Researcher: The target is a universal stress protein family member from Micromonosporaceae.

Its sequence is: MRTVGISLGHRTDEEAEHWLRDVVRPLGLPGLVACTHLVREPWPHVAISLSGPDLDAGGAGPGGGVSPAERPSWLPATPAELCAAAEYAATEHDALRSGRAVLFPGVERLTGTVAVGELLAASAIDQVILLGGEPADAGALVLTRDFVRPQWRDGSLTLIVTPAGPGRVAPFEVPDPTPCCADH

The starting minibinder, 71 residues long, is: SDPNLLVAVRPGDEEEGLLFVTFQYTDLLEELTEEEAVRYLPKVLKKLGIGPDYTYKIYPFNNRYIVEVRR

The predicted pose of the binder on its target:
């Protein structure tokens, strides 16, 4: 198991998610957890962290070999000015301290409406908690909206949800937040 | 107003007038404070047709604030 970081200077979570979807997801890497990280240095952008037992499983080239200590051959180089951000993302992810998971084991099964207990059994998500910290009931139905982004939090991959009607919860994050509060 | 401020509104138990408002900046240099989130909340609710007769509870989460609003 190892964790690598990368930054390509993505300006938004959406840009970083598009890169992950287009480049990383097709590789079919077993056990992959890929996270976005909002970083401030050297300027505000989104860095990425990846973890997995074999990050080079989808590698090009014969012999496909990357030692566990090396960067996967398919991974673009991080520009020099962004390397500190990439290292920060890797450090946070490796410590299970922060990182917004976009790709993780079982994410493809988290569509439509899924019971909390099924979500926990079918994916790498370790816990589903309500605002305020209480665990969500295993029988509650999660309205996923096909957009489930748990976060590393205190050693656990955690999905925060809010009530969404009788017996229902939904993640607080939605796929398309809008600009707020124009002065008009 | 702040062009980098994003808002998401999600219904809770609609029969009880419950909804959730999430605030975050797209630009991580901008540090959102609880006071700022509370100041923006009435503008968001007004756009939704919700008047001033509500209570709220606010939760910090990383670089976001999630506001539970009960009408």
């Amino acid at each position: 198991m190892r964790t690598v970081g990368i930054s390509l200077g993505h300006r938004t979570d959406e840009e970083a998610e598009h890169w992950l979807r287009d480049v990383v997801r097709p590789l079919g890497l077993p056990g992959l957890v890929a996270c976005t990280h909002l970083v401030r240095e050297p300027w505000p952008h989104v860095a990425i962290s990846l973890s997995g037992p074999d990050l080079d499983a989808g590698g090009a080239g014969p012999g496909g070999g990357v030692s566990p200590a090396e960067r996967p051959s398919w991974l673009p180089a991080t520009p020099a000015e962004l390397c500190a951000a990439a290292e920060y993302a890797a450090t946070e992810h490796d410590a299970l301290r922060s990182g917004r998971a976009v790709l993780f084991p079982g994410v493809e099964r988290l569509t439509g409406t899924v019971a909390v207990g099924e979500l926990l059994a079918a994916s790498a998500i370790d816990q589903v908690i309500l605002l305020g910290g209480e665990p969500a009931d295993a029988g509650a139905l999660v309205l996923t909206r096909d957009f489930v982004r748990p976060q590393w939090r205190d050693g656990s991959l955690t999905l925060i949800v809010t009530p969404a009607g009788p017996g229902r919860v939904a993640p607080f994050e939605v796929p398309d937040p809008t600009p707020c509060c124009a002065d008009h | 107003s702040d062009p980098n401020l994003l808002v998401a509104v999600r219904p809770g138990d609609e029969e009880e007038g419950l909804l959730f408002v999430t605030f975050q900046y797209t630009d991580l240099l901008e540090e959102l404070t609880e006071e700022e989130a509370v100041r923006y909340l009435p503008k968001v609710l007004k756009k939704l047709g919700i008047g001033p007769d509500y209570t709220y509870k606010i939760y910090p989460f990383n670089n976001r604030y999630i506001v539970e609003v009960r009408r």

Where does it sit?

Modeller: It lies along the target's C-terminal tail, roughly Phe172 to Asp183, and reaches patches around target Leu131 and Leu38. All the structures and binding outcomes here are computed, not measured.

Researcher: What does L29G do?

Modeller: Binder Leu29, in a loop, rests against target Pro44. The variant ranks about the same, so the start remains the working design. Glycine only grazes target Arg40 and Pro44, suggesting that the leucine contributes little here.

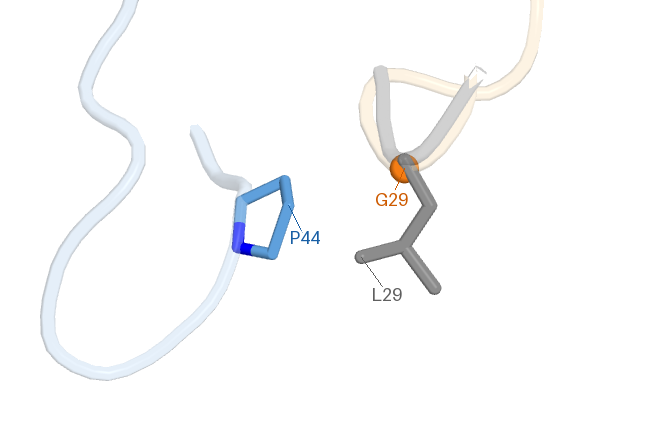
L29G near target Pro44, with the old side chain gray, the new residue orange and the target blue. These views use one predicted model apiece and draw its polar contacts as dashes; the discussion ignores those that don't recur across predictions.

Researcher: And L28V/I66V?

Modeller: Binder loop residue Leu28 touches target Leu38, while Ile66, in the binder's fourth strand, meets target Leu131 and Phe172. The pair is predicted to bind far better and becomes the working design. Val28 nestles among target Arg11, Leu38, Pro44, His45 and Val46, with a backbone hydrogen bond to Arg11, and Val66 keeps the Phe172 contact. Smaller side chains may allow closer seating, though neither mutation can be credited alone.

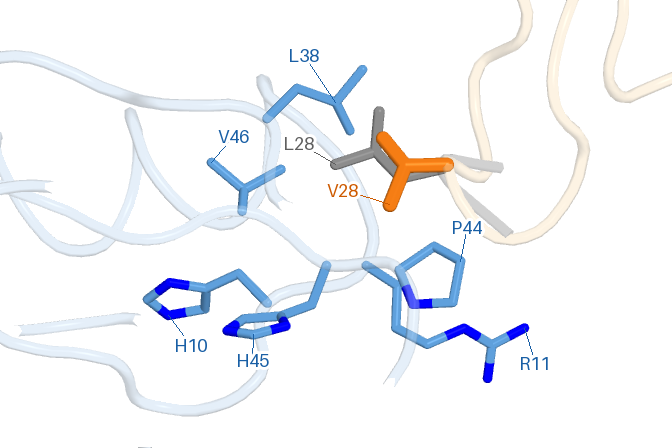
L28V among target Arg11, Leu38, Pro44, His45 and Val46.

Researcher: What about D27I/F61I?

Modeller: Binder loop residue Asp27 forms a salt bridge with target Arg11, and third-strand Phe61 lies against target Leu131, Ile160 and Phe172. This variant ranks far worse and is dropped. It cannot be placed reliably, so losing the charge pair or the aromatic packing is only a possible cause.

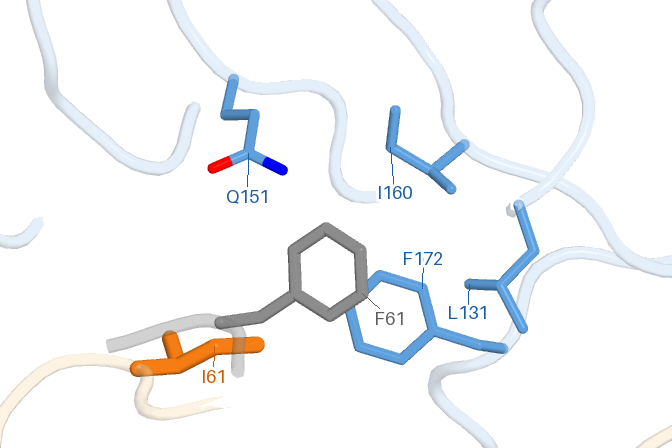
F61I overlaid on the earlier pose, beside target Leu131, Ile160 and Phe172.

Researcher: How does F20W fare?

Modeller: Phe20, in the binder's second strand, contacts target Leu131, Thr162 and Pro163. Tryptophan is predicted to weaken binding, so phenylalanine stays. The larger ring keeps those partners and adds a hydrogen bond to the Pro163 backbone, so the contacts don't explain the loss.

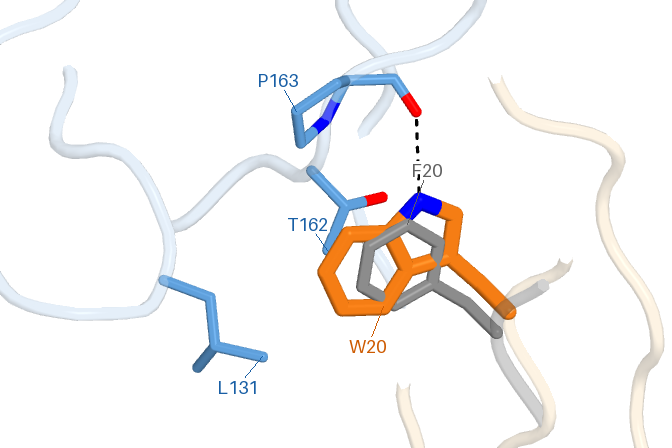
F20W beside target Leu131, Thr162 and Pro163.

Researcher: What happens with R10L?

Modeller: Arg10, in the binder's first strand, hydrogen-bonds to target Thr162 and touches Val174. The mutation is predicted to strengthen binding greatly and joins the working design. Leucine settles against target Phe172, and binder Gly12 gains a backbone hydrogen bond with target Gly165. A compact nonpolar side chain probably suits this aromatic neighbour better than a long, charged one.

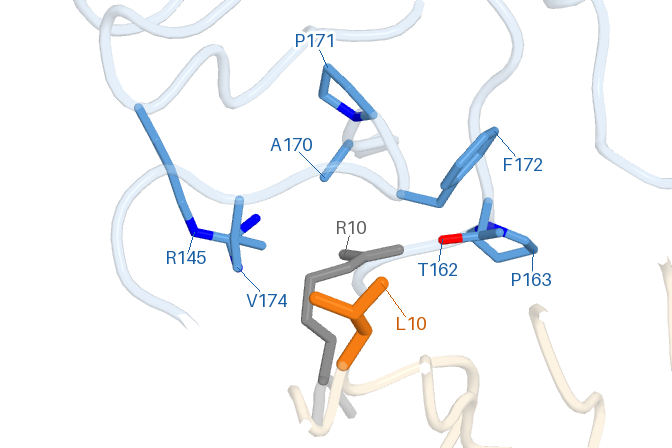
R10L with target Thr162, Phe172 and Val174.

Researcher: And A8M/P11E?

Modeller: In that same strand, Ala8 touches target Val174, and Pro11 skims target Pro163 and Ala164. The variant is predicted to bind far worse and is set aside. Met8 reaches target Phe172 as well, while binder Leu10 loses that contact and Glu11 stays peripheral. Methionine may displace the leucine, although losing proline's rigidity could also matter.

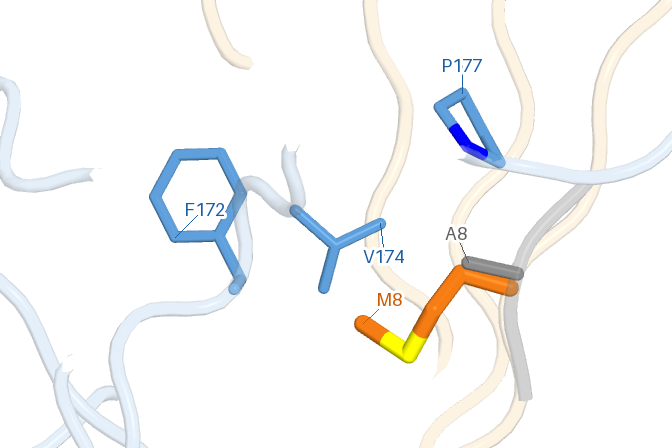
A8M near target Phe172, Val174 and Pro177.

Researcher: What does P3L/L5Y give?

Modeller: Binder loop residue Pro3 has no lasting partner, while first-strand Leu5 meets target Cys180 through packing and a backbone hydrogen bond. The pair ranks worse and is not kept. Tyr5 preserves both interactions and Leu3 reaches target Pro179 and Cys180, but binder Val7 loses a hydrogen bond to target Thr178, and Val28 its bond to target Arg11. The added bulk may shift the binder.

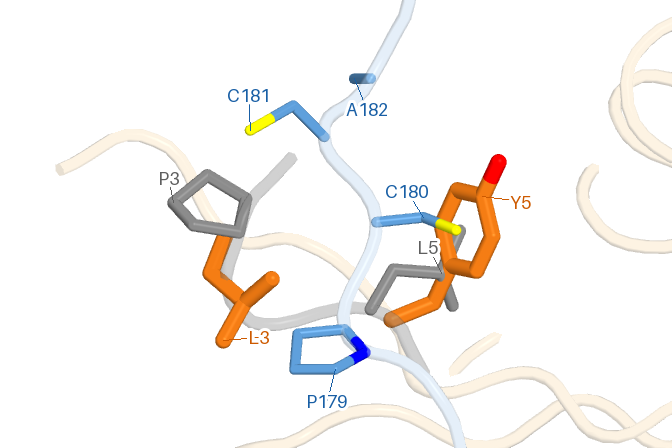
P3L/L5Y alongside target Pro179 to Ala182.

Researcher: How about V28S/K47Y?

Modeller: Binder Val28 sits among target Arg11, Leu38, His45 and Val46, and Lys47, in the binder's helix, hydrogen-bonds to the backbone of target Ala182. These mutations are predicted to weaken binding, so neither stays. Serine only brushes its surroundings, while Tyr47 engages target Pro179 and Cys180. Losing valine's nonpolar packing is a plausible cause, though it is not isolated.

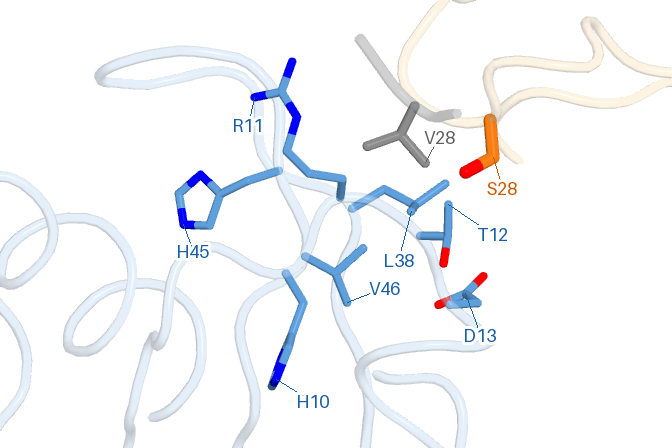
V28S with target Arg11, Leu38, His45 and Val46.

Researcher: And V7R/L29F?

Modeller: Binder Val7 pairs its backbone with target Thr178 and leans on Cys180, while binder Leu29 touches target Arg11 and Pro44. The variant ranks far worse and is discarded. No dependable arrangement emerges. Arginine might disrupt pairing with the tail, or phenylalanine might crowd the loop.

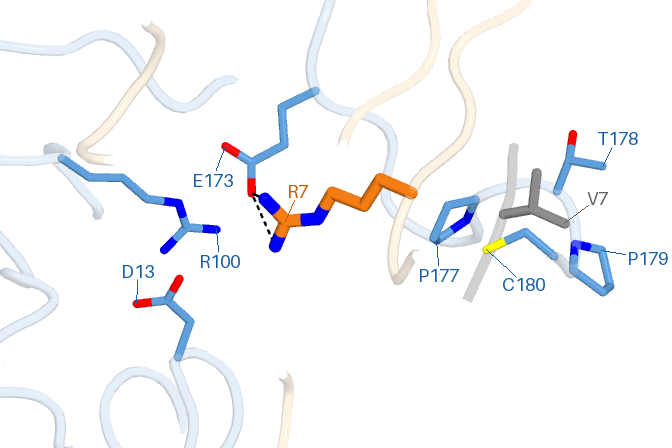
V7R near target Thr178, Pro179 and Cys180.

Researcher: What about F23M?

Modeller: Phe23, in the binder's second strand, rests on target Cys180. With methionine the design is predicted to bind worse, so the ring is retained. Met23 finds no steady partner, and binder Val7 and Val28 each lose a hydrogen bond to the target. The rigid ring may help support the surrounding interface.

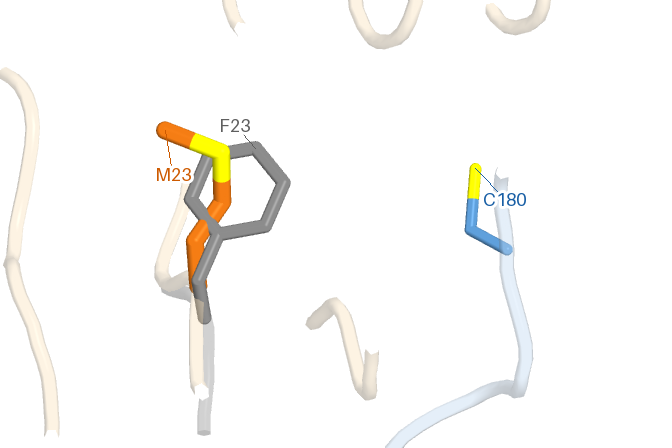
F23M beside target Cys180.

Researcher: How does L6E/A8Y compare?

Modeller: Binder Leu6 lies along target Pro177, Thr178 and Pro179, with binder Ala8 against target Val174. The pair is predicted to weaken binding sharply and is dropped. Glu6 keeps only Pro177. Tyr8 touches target Val174 and Pro177 and hydrogen-bonds to the Phe172 backbone, but the strand's backbone bonds to target Thr178 and Cys180 disappear. Charge beside the prolines, extra bulk, or both may pry the strand from the tail.

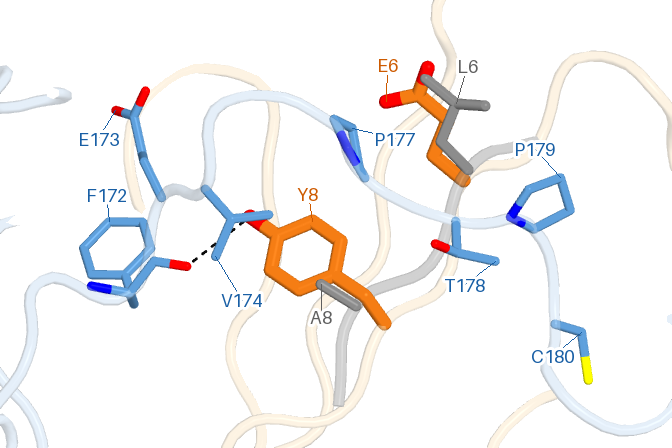
L6E/A8Y with target Phe172, Val174 and Pro177 to Cys180.

Researcher: And S1D/D27E?

Modeller: The binder's terminal Ser1 grazes target Cys181, and its Asp27 makes the salt bridge with target Arg11. Predicted binding is essentially unchanged, and the working design stands. Asp1 has no stable contact, and Glu27 touches target Thr12 instead, which suggests that this salt bridge is dispensable.

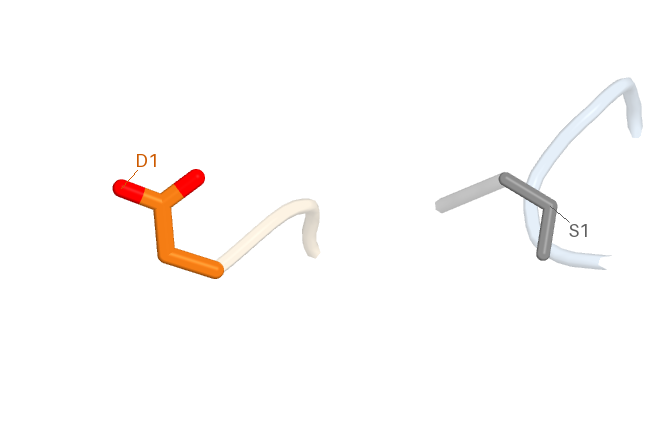
S1D, with no target residue close enough to draw.

Researcher: What does L5M/V66M do?

Modeller: Binder Leu5 contacts target Cys180, and binder Val66 now touches target Leu131 and Phe172. The variant is predicted to bind far worse and is left behind. Both methionines keep those contacts, while binder Glu31 loses a salt bridge with target Arg40 and hydrogen bonds appear elsewhere. The contacts don't readily explain so large a drop.

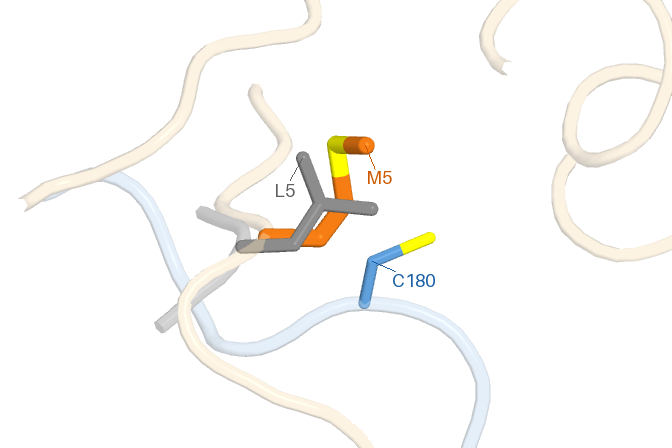
L5M beside target Cys180.

Researcher: How about Q24K/T26K?

Modeller: Gln24, in the binder's second strand, skims target Pro177, and Thr26, in the following loop, brushes target Arg11 and Thr12. The pair ranks better and enters the working design. Lys24 forms a salt bridge with target Asp13, while Lys26 lightly touches target Arg11, Thr12 and Glu14. Positive charge probably complements the two acidic residues, though each lysine's share is unknown.

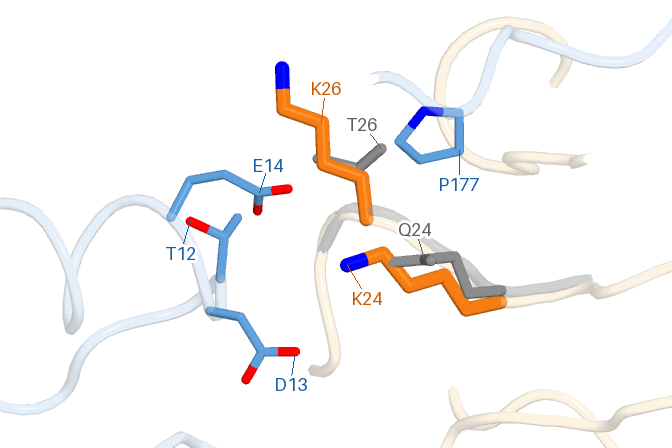
Q24K/T26K near target Thr12, Asp13, Glu14 and Pro177.

Researcher: And T22S/V28Y?

Modeller: Thr22, in the binder's second strand, touches target Phe172, and binder Val28 fits against target Leu38, His45 and Val46. This variant ranks far worse and is not adopted. Ser22 loses its contact, whereas Tyr28 keeps valine's partners and adds target Pro44 and a hydrogen bond to Asp13. Threonine's methyl group may matter, or tyrosine may be too bulky despite its contacts.

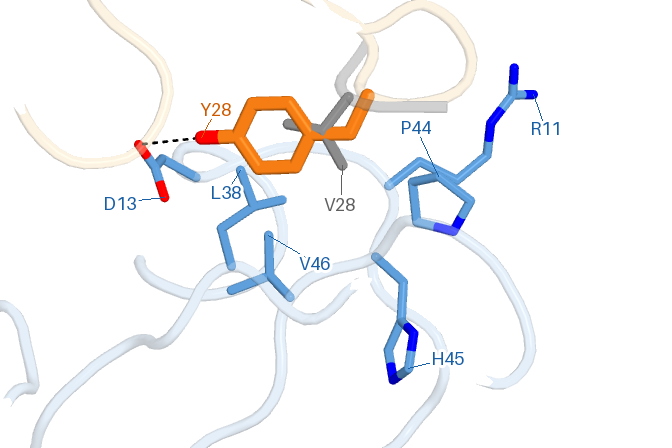
V28Y among target Asp13, Leu38, Pro44, His45 and Val46.

Researcher: Which design ranks best overall?

Modeller: The one carrying R10L/Q24K/T26K/L28V/I66V, which is predicted to bind far better than the start.

Its sequence is: SDPNLLVAVLPGDEEEGLLFVTFKYKDVLEELTEEEAVRYLPKVLKKLGIGPDYTYKIYPFNNRYVVEVRR

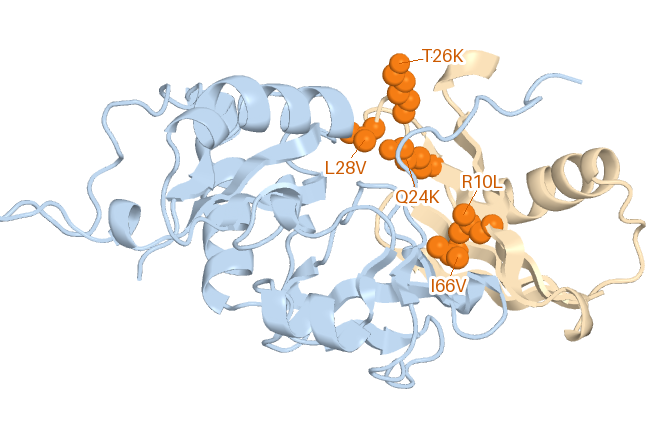
The final complex, with the target pale blue, the binder pale orange and side chains that differ from the start as orange spheres.

Researcher: What does this target want from a binder?

Modeller: The predictions favor a first strand whose backbone pairs with the target: binder Leu5 with target Cys180, Val7 with Thr178, and Gly12 with Gly165. Along that strand they favor nonpolar Leu6 and small Ala8, with binder Phe23 nearby. Target Leu131 and Phe172 are best covered by largely nonpolar binder side chains: Leu10, Phe20, Thr22, Phe61 and Val66. Leucine at position 10 has the clearest individual benefit. Elsewhere, the preferred binder places compact Val28 against target Leu38, His45 and Val46, and lysines near target Asp13 and Glu14.

On the binder, the predictions disfavor arginine at 10, tryptophan at 20 and methionine at 23. Paired mutations also caution, less specifically, against charge at 6 or 7, bulk at 8 or 66, serine or tyrosine at 28, and removing the ring at 61. Extra contacts alone are a poor guide, especially when backbone hydrogen bonds are lost in exchange.